Mutating an antibody Fv against a Mesorhizobium alhagi protein

The target is a DUF6894 domain-containing protein from Mesorhizobium alhagi.

Target sequence: MGQRRFGAMAKYYFDVRDNDVVYPDEDGMEQSSLANVRAEAIQTLAEYVRSTLRDETRHTLRVDVHDEDSRPVLHAVMVFEVEISGPAASGYSQ

Starting Fv, numbered sequentially along its heavy (H:) and light (L:) chains: VH: EVKLEESGGGLVQPGGSMKLSCAASGFTFSNAIMNWVRQSPEKGLEWVAEIRTKSYNYAIYYAESVKERFTILRDDSKSSVYLQMNSLRAEDTGIYYCSRDIWSRRTYGWISLDVWGAGTTVTVSS VL: DIQMTQSPTSLSASVGETVTITCRTSENVEDELTWYQQKQGKSPQVLVYNADNLADGVPSRFSGSGSGTQYSLKINSLQPEDFGTYYCQHSYYFPLTFGGGTKLEIK

Predicted starting complex, target first:
């Protein structure tokens, strides 16, 4: 394993998919390492959930990361679901 | 390039009905959460209704003042959102705008009502 | 519902001056606060979103700040085209609510 470069930046694109809806990353983001790319993908999912998902709908969320040559780098997936149980249900279960 | 264009406003009697339309262009309509907002001199800007994307199963929310009288609808194949208004009252008078929410990768959040149409005027009067 | 209180209700200022408009919210809105400019006879246009992010195409003399229940819009070096009414709005939970507006008149 050769010496790791420090401070070198490359541009990555973080596309968000929420079930059938896709939000392409048109601008991209400079990152200095694969570890930072991974951390950014995870942060993107977490913030999307925090700012967006306040309902009962099941969401399969995915961030697909690619580089400037459109080569896949990594992806992260999260499934989010809230289910109301018992007498409070809207009549869909129980 | 992003454009929203409302239509269908006009004069209507109390208790009457009216349907507003909003045609969108210049963006991927199916990615946007769509809203209706109205404005009057007496009440200022007042949010009316929201319809979310397919990822939310098209979830719908209404202001309490219009709940059970108004119905928001969207048709992604026509890039359009609608507002069916029934049992209209004088206090429903105003300019009705459609507007979108869009996800911003840069700020990790939704931009609320980032683009508005020019509006269509609804007058409820005897 | 979250009450949105803008101050001042109106103000007059000269070209080249700096003005600040404030928006007080009855609850923490977690920076989900948007500023709009509305010119006479036109629809609102976004200036600042998520408390402090300048919208594309908006001059850098506009800036937003604040957190929690207190937010401000600052306009440096006022220009003749800045007259109009300014609104704050939150999107933290339903219903979305707007401030009562601040009318800015240029002397």
């Amino acid at each position: 394993m050769g010496q790791r470069r420090f401070g070198a930046m490359a541009k990555y694109y973080f596309d968000v998919r929420d079930n059938d809806v896709v939000y392409p990353d048109e601008d991209g983001m400079e990152q200095s390492s694969l570890a930072n790319v991974r951390a950014e993908a995870i942060q993107t999912l977490a913030e999307y959930v925090r700012s967006t998902l306040r309902d009962e709908t099941r969401h399969t969320l995915r961030v697909d990361v690619h580089d400037e040559d459109s080569r896949p780098v990594l992806h992260a997936v999260m499934v989010f679901e809230v289910e109301i149980s018992g007498p409070a249900a809207s009549g869909y279960s129980q | 390039e992003v454009k929203l264009e409302e239509s269908g406003g006009g004069l209507v009697q109390p208790g009457g009905s009216m349907k507003l339309s909003c045609a969108a262009s210049g963006f991927t309509f199916s990615n946007a959460i769509m809203n209706w907002v109205r404005q009057s001199p007496e009440k200022g800007l007042e949010w009316v209704a929201e319809i979310r994307t397919k990822s939310y199963n098209y979830a719908i929310y209404y202001a309490e003042s219009v709940k059970e009288r108004f119905t928001i609808l969207r048709d992604d194949s026509k890039s359009s959102v609608y507002l069916q208004m029934n049992s209209l009252r004088a206090e429903d008078t105003g300019i009705y705008y459609c507007s979108r929410d869009i996800w911003s990768r840069r700020t990790y959040g939704w931009i609320s009502l980032d683009v508005w149409g020019a509006g269509t005027t609804v007058t409820v009067s005897s | 519902d979250i009450q949105m209180t803008q101050s001042p209700t109106s103000l007059s200022a000269s070209v080249g001056e700096t003005v600040t408009i404030t928006c007080r919210t009855s609850e923490n809105v977690e920076d989900e606060l948007t500023w709009y400019q509305q010119k006479q006879g036109k629809s609102p246009q976004v200036l600042v979103y998520n408390a402090d992010n300048l919208a594309d195409g908006v001059p850098s003399r506009f800036s937003g700040s604040g957190s929690g229940t207190q937010y401000s819009l600052k306009i440096n070096s006022l220009q003749p085209e800045d007259f109009g009414t300014y609104y704050c709005q939150h999107s933290y939970y339903f219903p979305l609510t707007f401030g009562g507006g601040t009318k800015l008149e240029i002397k």

None of these antibodies has been made or assayed, so all structures and effects on binding are predictions.

1. Problem: In CDR-H3, H:W103 rests against target Y23 and Y48. What does H:W103L do? Solution: It is expected to hurt binding, and the model no longer places the antibody reliably. Leucine is hydrophobic too, but probably covers the two tyrosines less well than a broad indole ring.

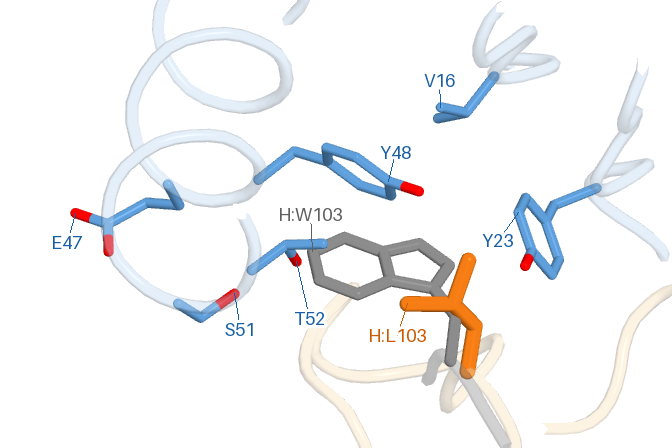
H:W103L on the earlier pose near target Y23 and Y48, with the old side chain gray, the new one orange and target residues blue. Only one of the repeated predictions is pictured each time, with dashes for its possible hydrogen bonds; only those that persist from model to model count as bonds in the text.

2. Problem: H:R52 in CDR-H2 only grazes target T52. How does H:R52G fare? Solution: Predicted binding is sharply reduced, with no dependable pose. So faint a contact cannot explain this; removing the side chain may loosen the loop.

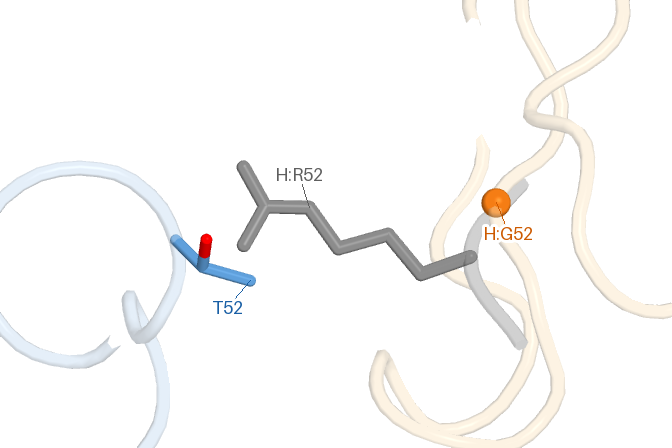
H:R52G beside target T52.

3. Problem: What if the same arginine, at the edge of target T52, changes through H:R52K? Solution: Predicted binding is improved, and the mutation joins the baseline. The lysine makes no lasting target contact. Given the glycine result, a long, positive side chain may support the antibody's own structure here, though the contacts do not show why lysine is preferred.

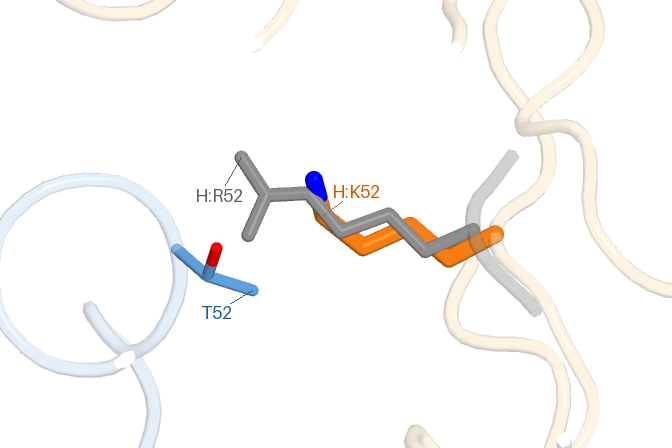
H:R52K beside target T52.

4. Problem: H:R105 lies against target F14 and forms salt bridges with target D25 and E40. What follows from H:R105Y? Solution: The mutation is predicted to destabilize the complex severely, leaving its arrangement uncertain. Tyrosine could pack against a phenylalanine, but lacks the positive charge that this acidic patch seems to need.

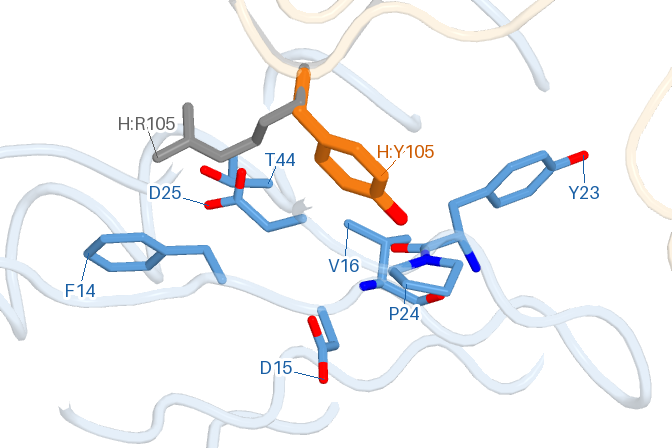
H:R105Y on the earlier pose, near target F14 and D25.

5. Problem: H:N31 in CDR-H1 packs against target V21 and Y23 and hydrogen-bonds to the backbone of target V22, while H:N57 brushes target T57. What do H:N31D and H:N57F do together? Solution: They are expected to hurt binding badly, and no reliable pose emerges. Aspartate adds negative charge facing an acidic target and phenylalanine adds bulk, but their effects cannot be separated.

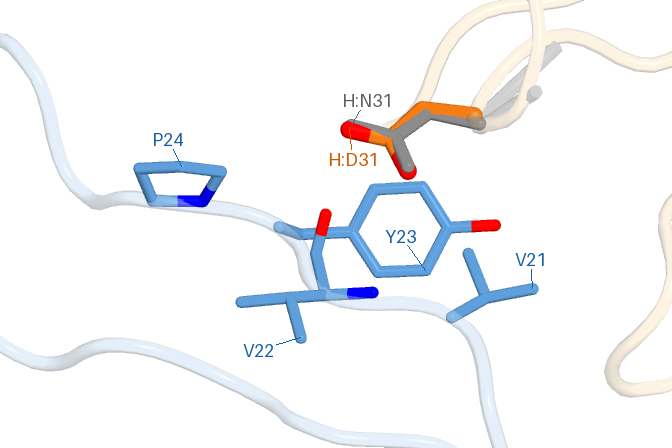
H:N31D on the earlier pose, near target V21, V22 and Y23.

6. Problem: What about H:N31F alone, at that same contact with target V21, V22 and Y23? Solution: Predicted binding is greatly reduced, and the antibody's placement becomes unclear. A phenyl ring may be too large for a position so close to the target strand.

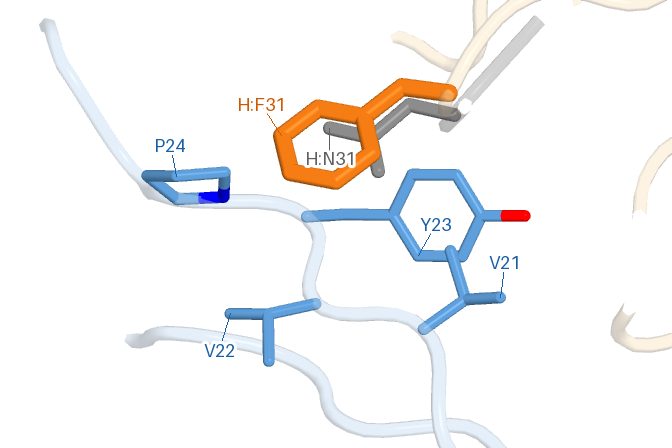
H:N31F beside target V21, V22 and Y23.

7. Problem: H:S55 hydrogen-bonds with target D18 and N19, and H:W103 covers target Y23 and Y48. What happens when H:S55D accompanies H:W103L? Solution: The pair is predicted to destabilize the complex strongly, with no trustworthy pose. H:W103L alone cost less, albeit on an earlier baseline, so the aspartate probably adds a penalty by repelling target D18.

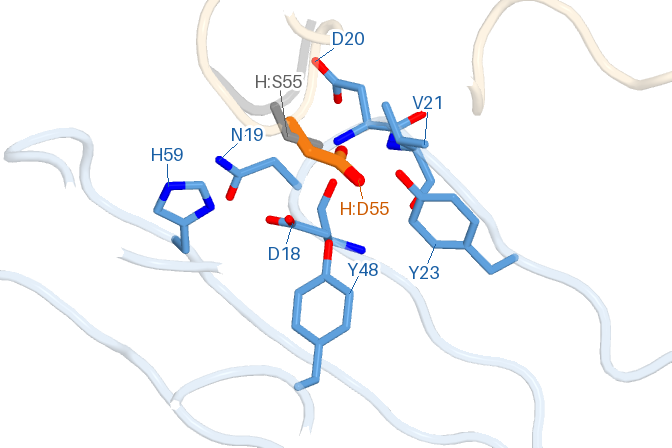
H:S55D on the earlier pose, near target D18, N19 and D20.

8. Problem: How does H:W103S affect the contact with target Y23 and Y48? Solution: A large loss of binding is predicted, and the pose is uncertain. Small, polar serine offers even less nonpolar surface than leucine, which suggests that this site rewards a broad hydrophobic face.

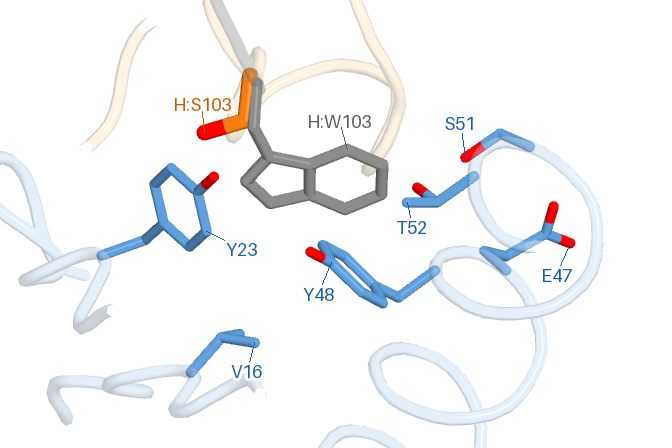
H:W103S on the earlier pose, near target Y23 and Y48.

9. Problem: H:R106 forms a salt bridge with target D27. What is the effect of H:R106E? Solution: It is expected to hurt binding considerably, and the model finds no convincing arrangement. Reversing the charge likely turns attraction to target D27 into repulsion.

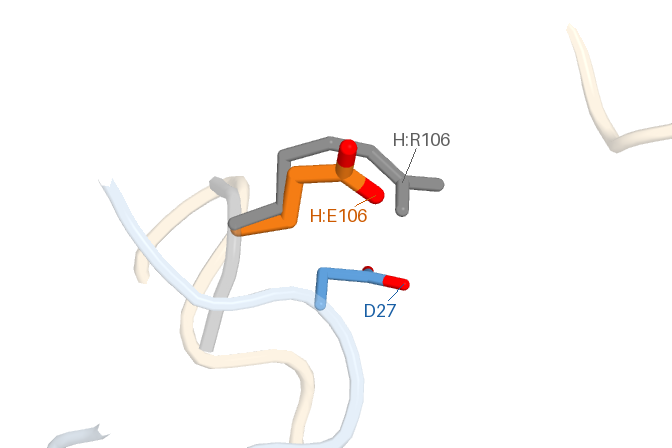
H:R106E beside target D27.

10. Problem: H:S30 just reaches target V21, and the backbone of L:Y92 in CDR-L3 hydrogen-bonds to target R54. How do H:S30L and L:Y92L fare together? Solution: Predicted binding is reduced. H:L30 now packs against target V21, but L:L92 keeps only a glancing contact with target R54. The lost hydrogen bond may outweigh the added packing, though neither mutation is tried alone.

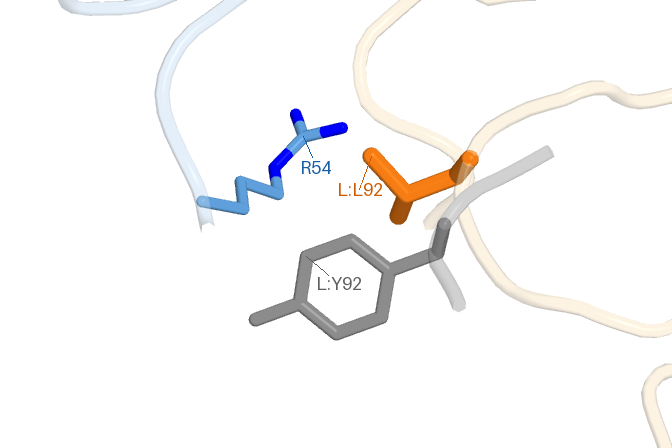
L:Y92L beside target R54.

11. Problem: H:W110 packs against target Y23, S51 and T52 and hydrogen-bonds to that threonine. What does H:W110N do? Solution: The complex is predicted to be strongly destabilized, and no pose stands out. Asparagine can donate a hydrogen bond, but probably lacks the reach and surface to span the target's strand and helix.

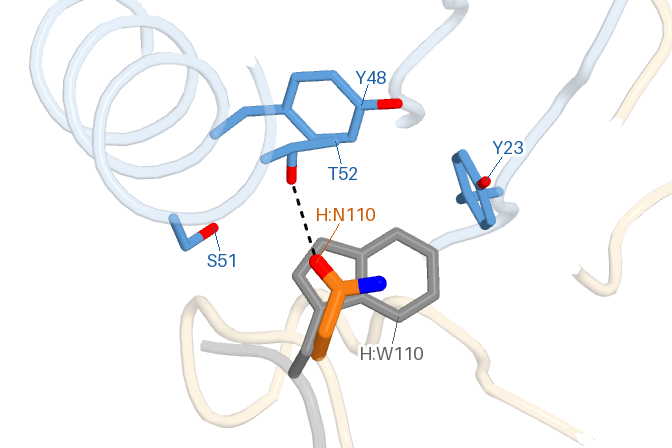
H:W110N near target Y23, S51 and T52.

12. Problem: H:G109 makes only marginal contact with target S51. What comes of H:G109T? Solution: Predicted binding is essentially unchanged, so the baseline keeps glycine. Threonine also just skims target S51, while neighboring H:Y108 loses its packing on target T44. The position seems to tolerate a small side chain without profiting from it.

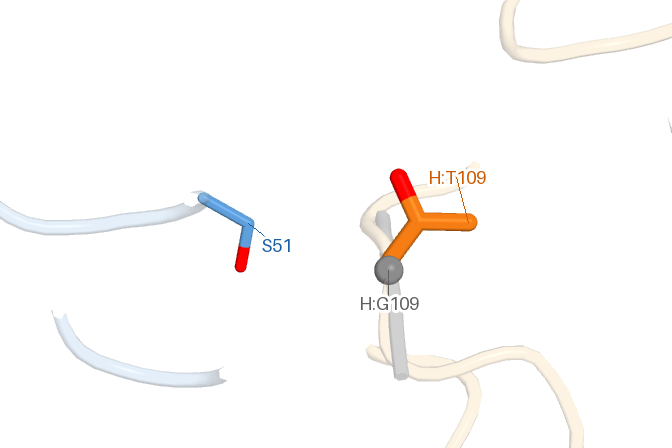
H:G109T beside target S51.

13. Problem: H:Y56 hydrogen-bonds to the backbone of target T52 and lies against target L53, D55 and H59. What happens with H:Y56L? Solution: Predicted binding is greatly improved, and this becomes the baseline. Leucine packs against target T52, H:T53 and H:S55 gain hydrogen bonds to target Y23, and H:N57 gains one to target D55. H:N31 and H:S55 give up some contacts with target V21, Y23 and N19. The smaller side chain may let CDR-H2 settle into a better fit.

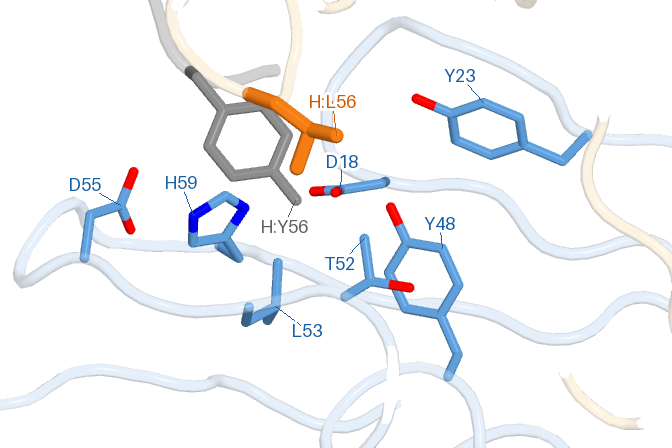
H:Y56L near target Y23, T52, L53, D55 and H59.

14. Problem: H:N31 still hydrogen-bonds to the backbone of target V22 and touches target Y23, while H:R106 pairs with target D27. What do H:N31G and H:R106S do together? Solution: They are expected to help, and both enter the baseline. H:G31 lightly touches target V21 through Y23, and H:S106 hydrogen-bonds to target D27. H:T28 gains packing on target P24, and the backbone of H:Y108 bonds to target R50. Small, uncharged residues may allow a closer fit without the crowding or repulsion suspected earlier, but neither mutation can be credited alone.

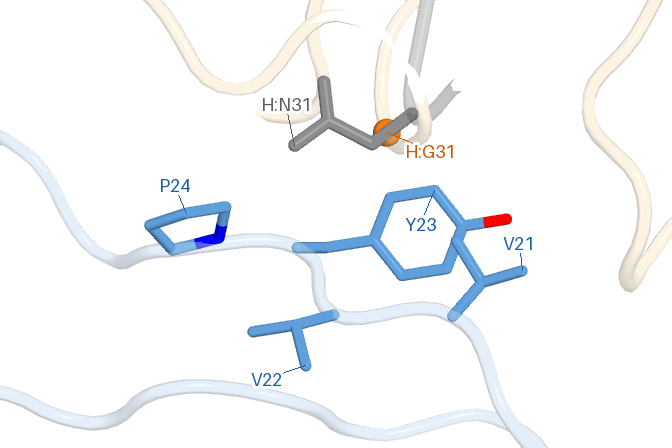
H:N31G beside target V21, V22, Y23 and P24.

15. Problem: H:D101 in CDR-H3 has no persistent contact with the target. What does H:D101N do? Solution: Predicted binding stays about the same, and the baseline stands. Asparagine makes no steady contact either, so this charge is probably too remote to matter.

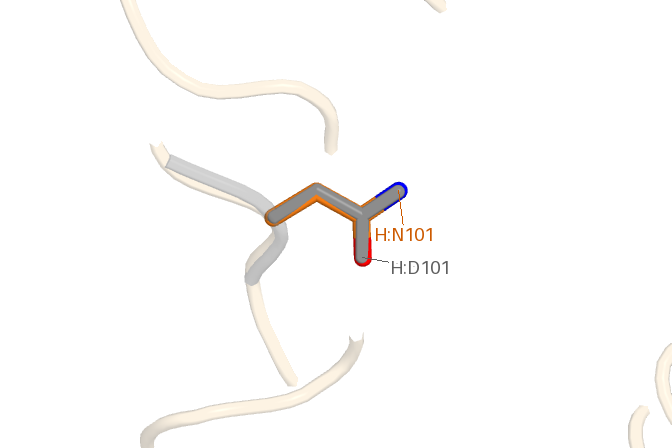
H:D101N, with no target residue close enough to draw.

16. Problem: L:D56 in CDR-L2 sits near the like charge of target D27. What follows from L:D56R? Solution: Predicted binding hardly changes, and the mutation is not kept. Arginine forms salt bridges with target E26 and D27, and the heavy chain gains a few contacts. However, H:T53 loses its hold on target Y23, and H:T28 shifts from target P24 to V21. These gains and losses may cancel.

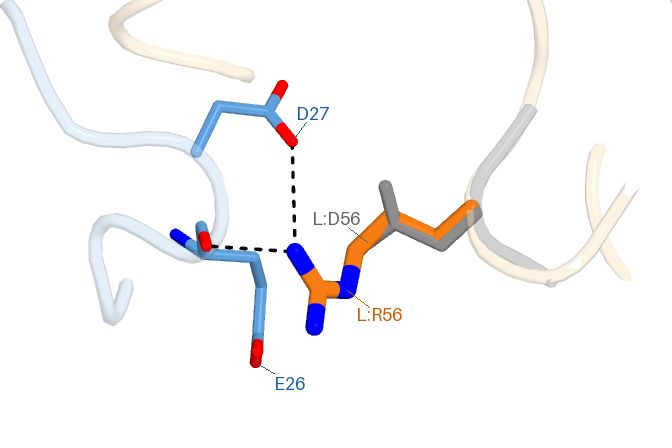
L:D56R near target E26 and D27, with the old binder laid onto the new pose.

17. Problem: H:Y108 lies along target helix residues E40, Q43 and E47, hydrogen-bonding to E40 and, through its backbone, to target R50. How does H:Y108H fare? Solution: It is predicted to destabilize the complex. Histidine keeps the bond to target E40 and packing on Q43 and E47, but loses the packing on E40 and the bond to R50. The smaller ring probably covers the helix less well.

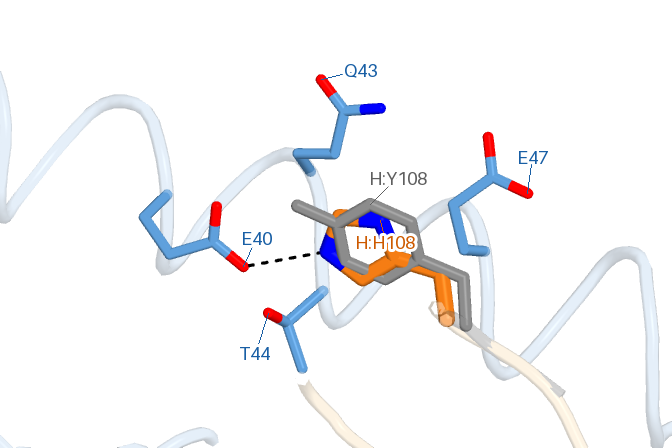
H:Y108H near target E40, Q43 and E47.

18. Problem: H:S55 now hydrogen-bonds to target D18 and Y23 and packs against target V21. What is the effect of H:S55N? Solution: Predicted binding is reduced. Asparagine keeps those contacts and adds a hydrogen bond to target Y48, but H:T53 loses its bond and packing with target Y23. As with aspartate, a side chain larger than serine may fit poorly here.

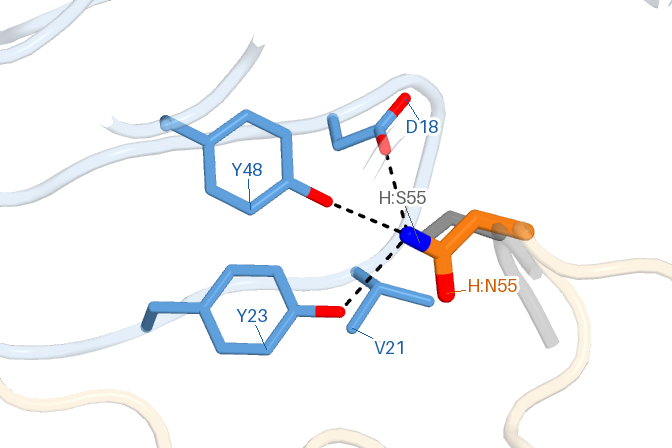
H:S55N near target D18, V21, Y23 and Y48.

The best design is the baseline from trial 14, carrying H:N31G, H:R52K, H:Y56L and H:R106S. Its interface is modelled with confidence, and its predicted binding is far better than that of the starting Fv.

Final sequence: VH: EVKLEESGGGLVQPGGSMKLSCAASGFTFSGAIMNWVRQSPEKGLEWVAEIKTKSLNYAIYYAESVKERFTILRDDSKSSVYLQMNSLRAEDTGIYYCSRDIWSRSTYGWISLDVWGAGTTVTVSS VL: DIQMTQSPTSLSASVGETVTITCRTSENVEDELTWYQQKQGKSPQVLVYNADNLADGVPSRFSGSGSGTQYSLKINSLQPEDFGTYYCQHSYYFPLTFGGGTKLEIK

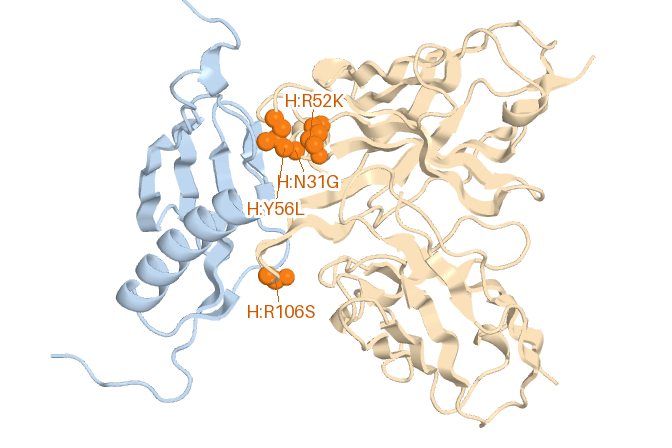
The final complex, with the target pale blue, the binder pale orange and the changed side chains as orange spheres.

The predictions favor an interface carried by CDR-H3 and CDR-H2. In CDR-H3, they favor tryptophans at H:103 and H:110 over target Y48, Y23 and T52, arginine at H:105 between target D25 and E40, and tyrosine at H:108 along the helix. In CDR-H2, they favor lysine at H:52, leucine at H:56 and a small serine at H:55, with H:T53 bonded to target Y23 and H:K54 paired with target D20. Glycine at H:31 and serine at H:106 are favored as a pair.

They argue against shrinking the CDR-H3 aromatics, removing the charge at H:105 or the side chain at H:52, adding bulk at H:31 or H:55, and placing acids beside target D18 or D27. New salt bridges or hydrogen bonds bring no predicted gain in the trials where H:T53 also loses its contact with target Y23.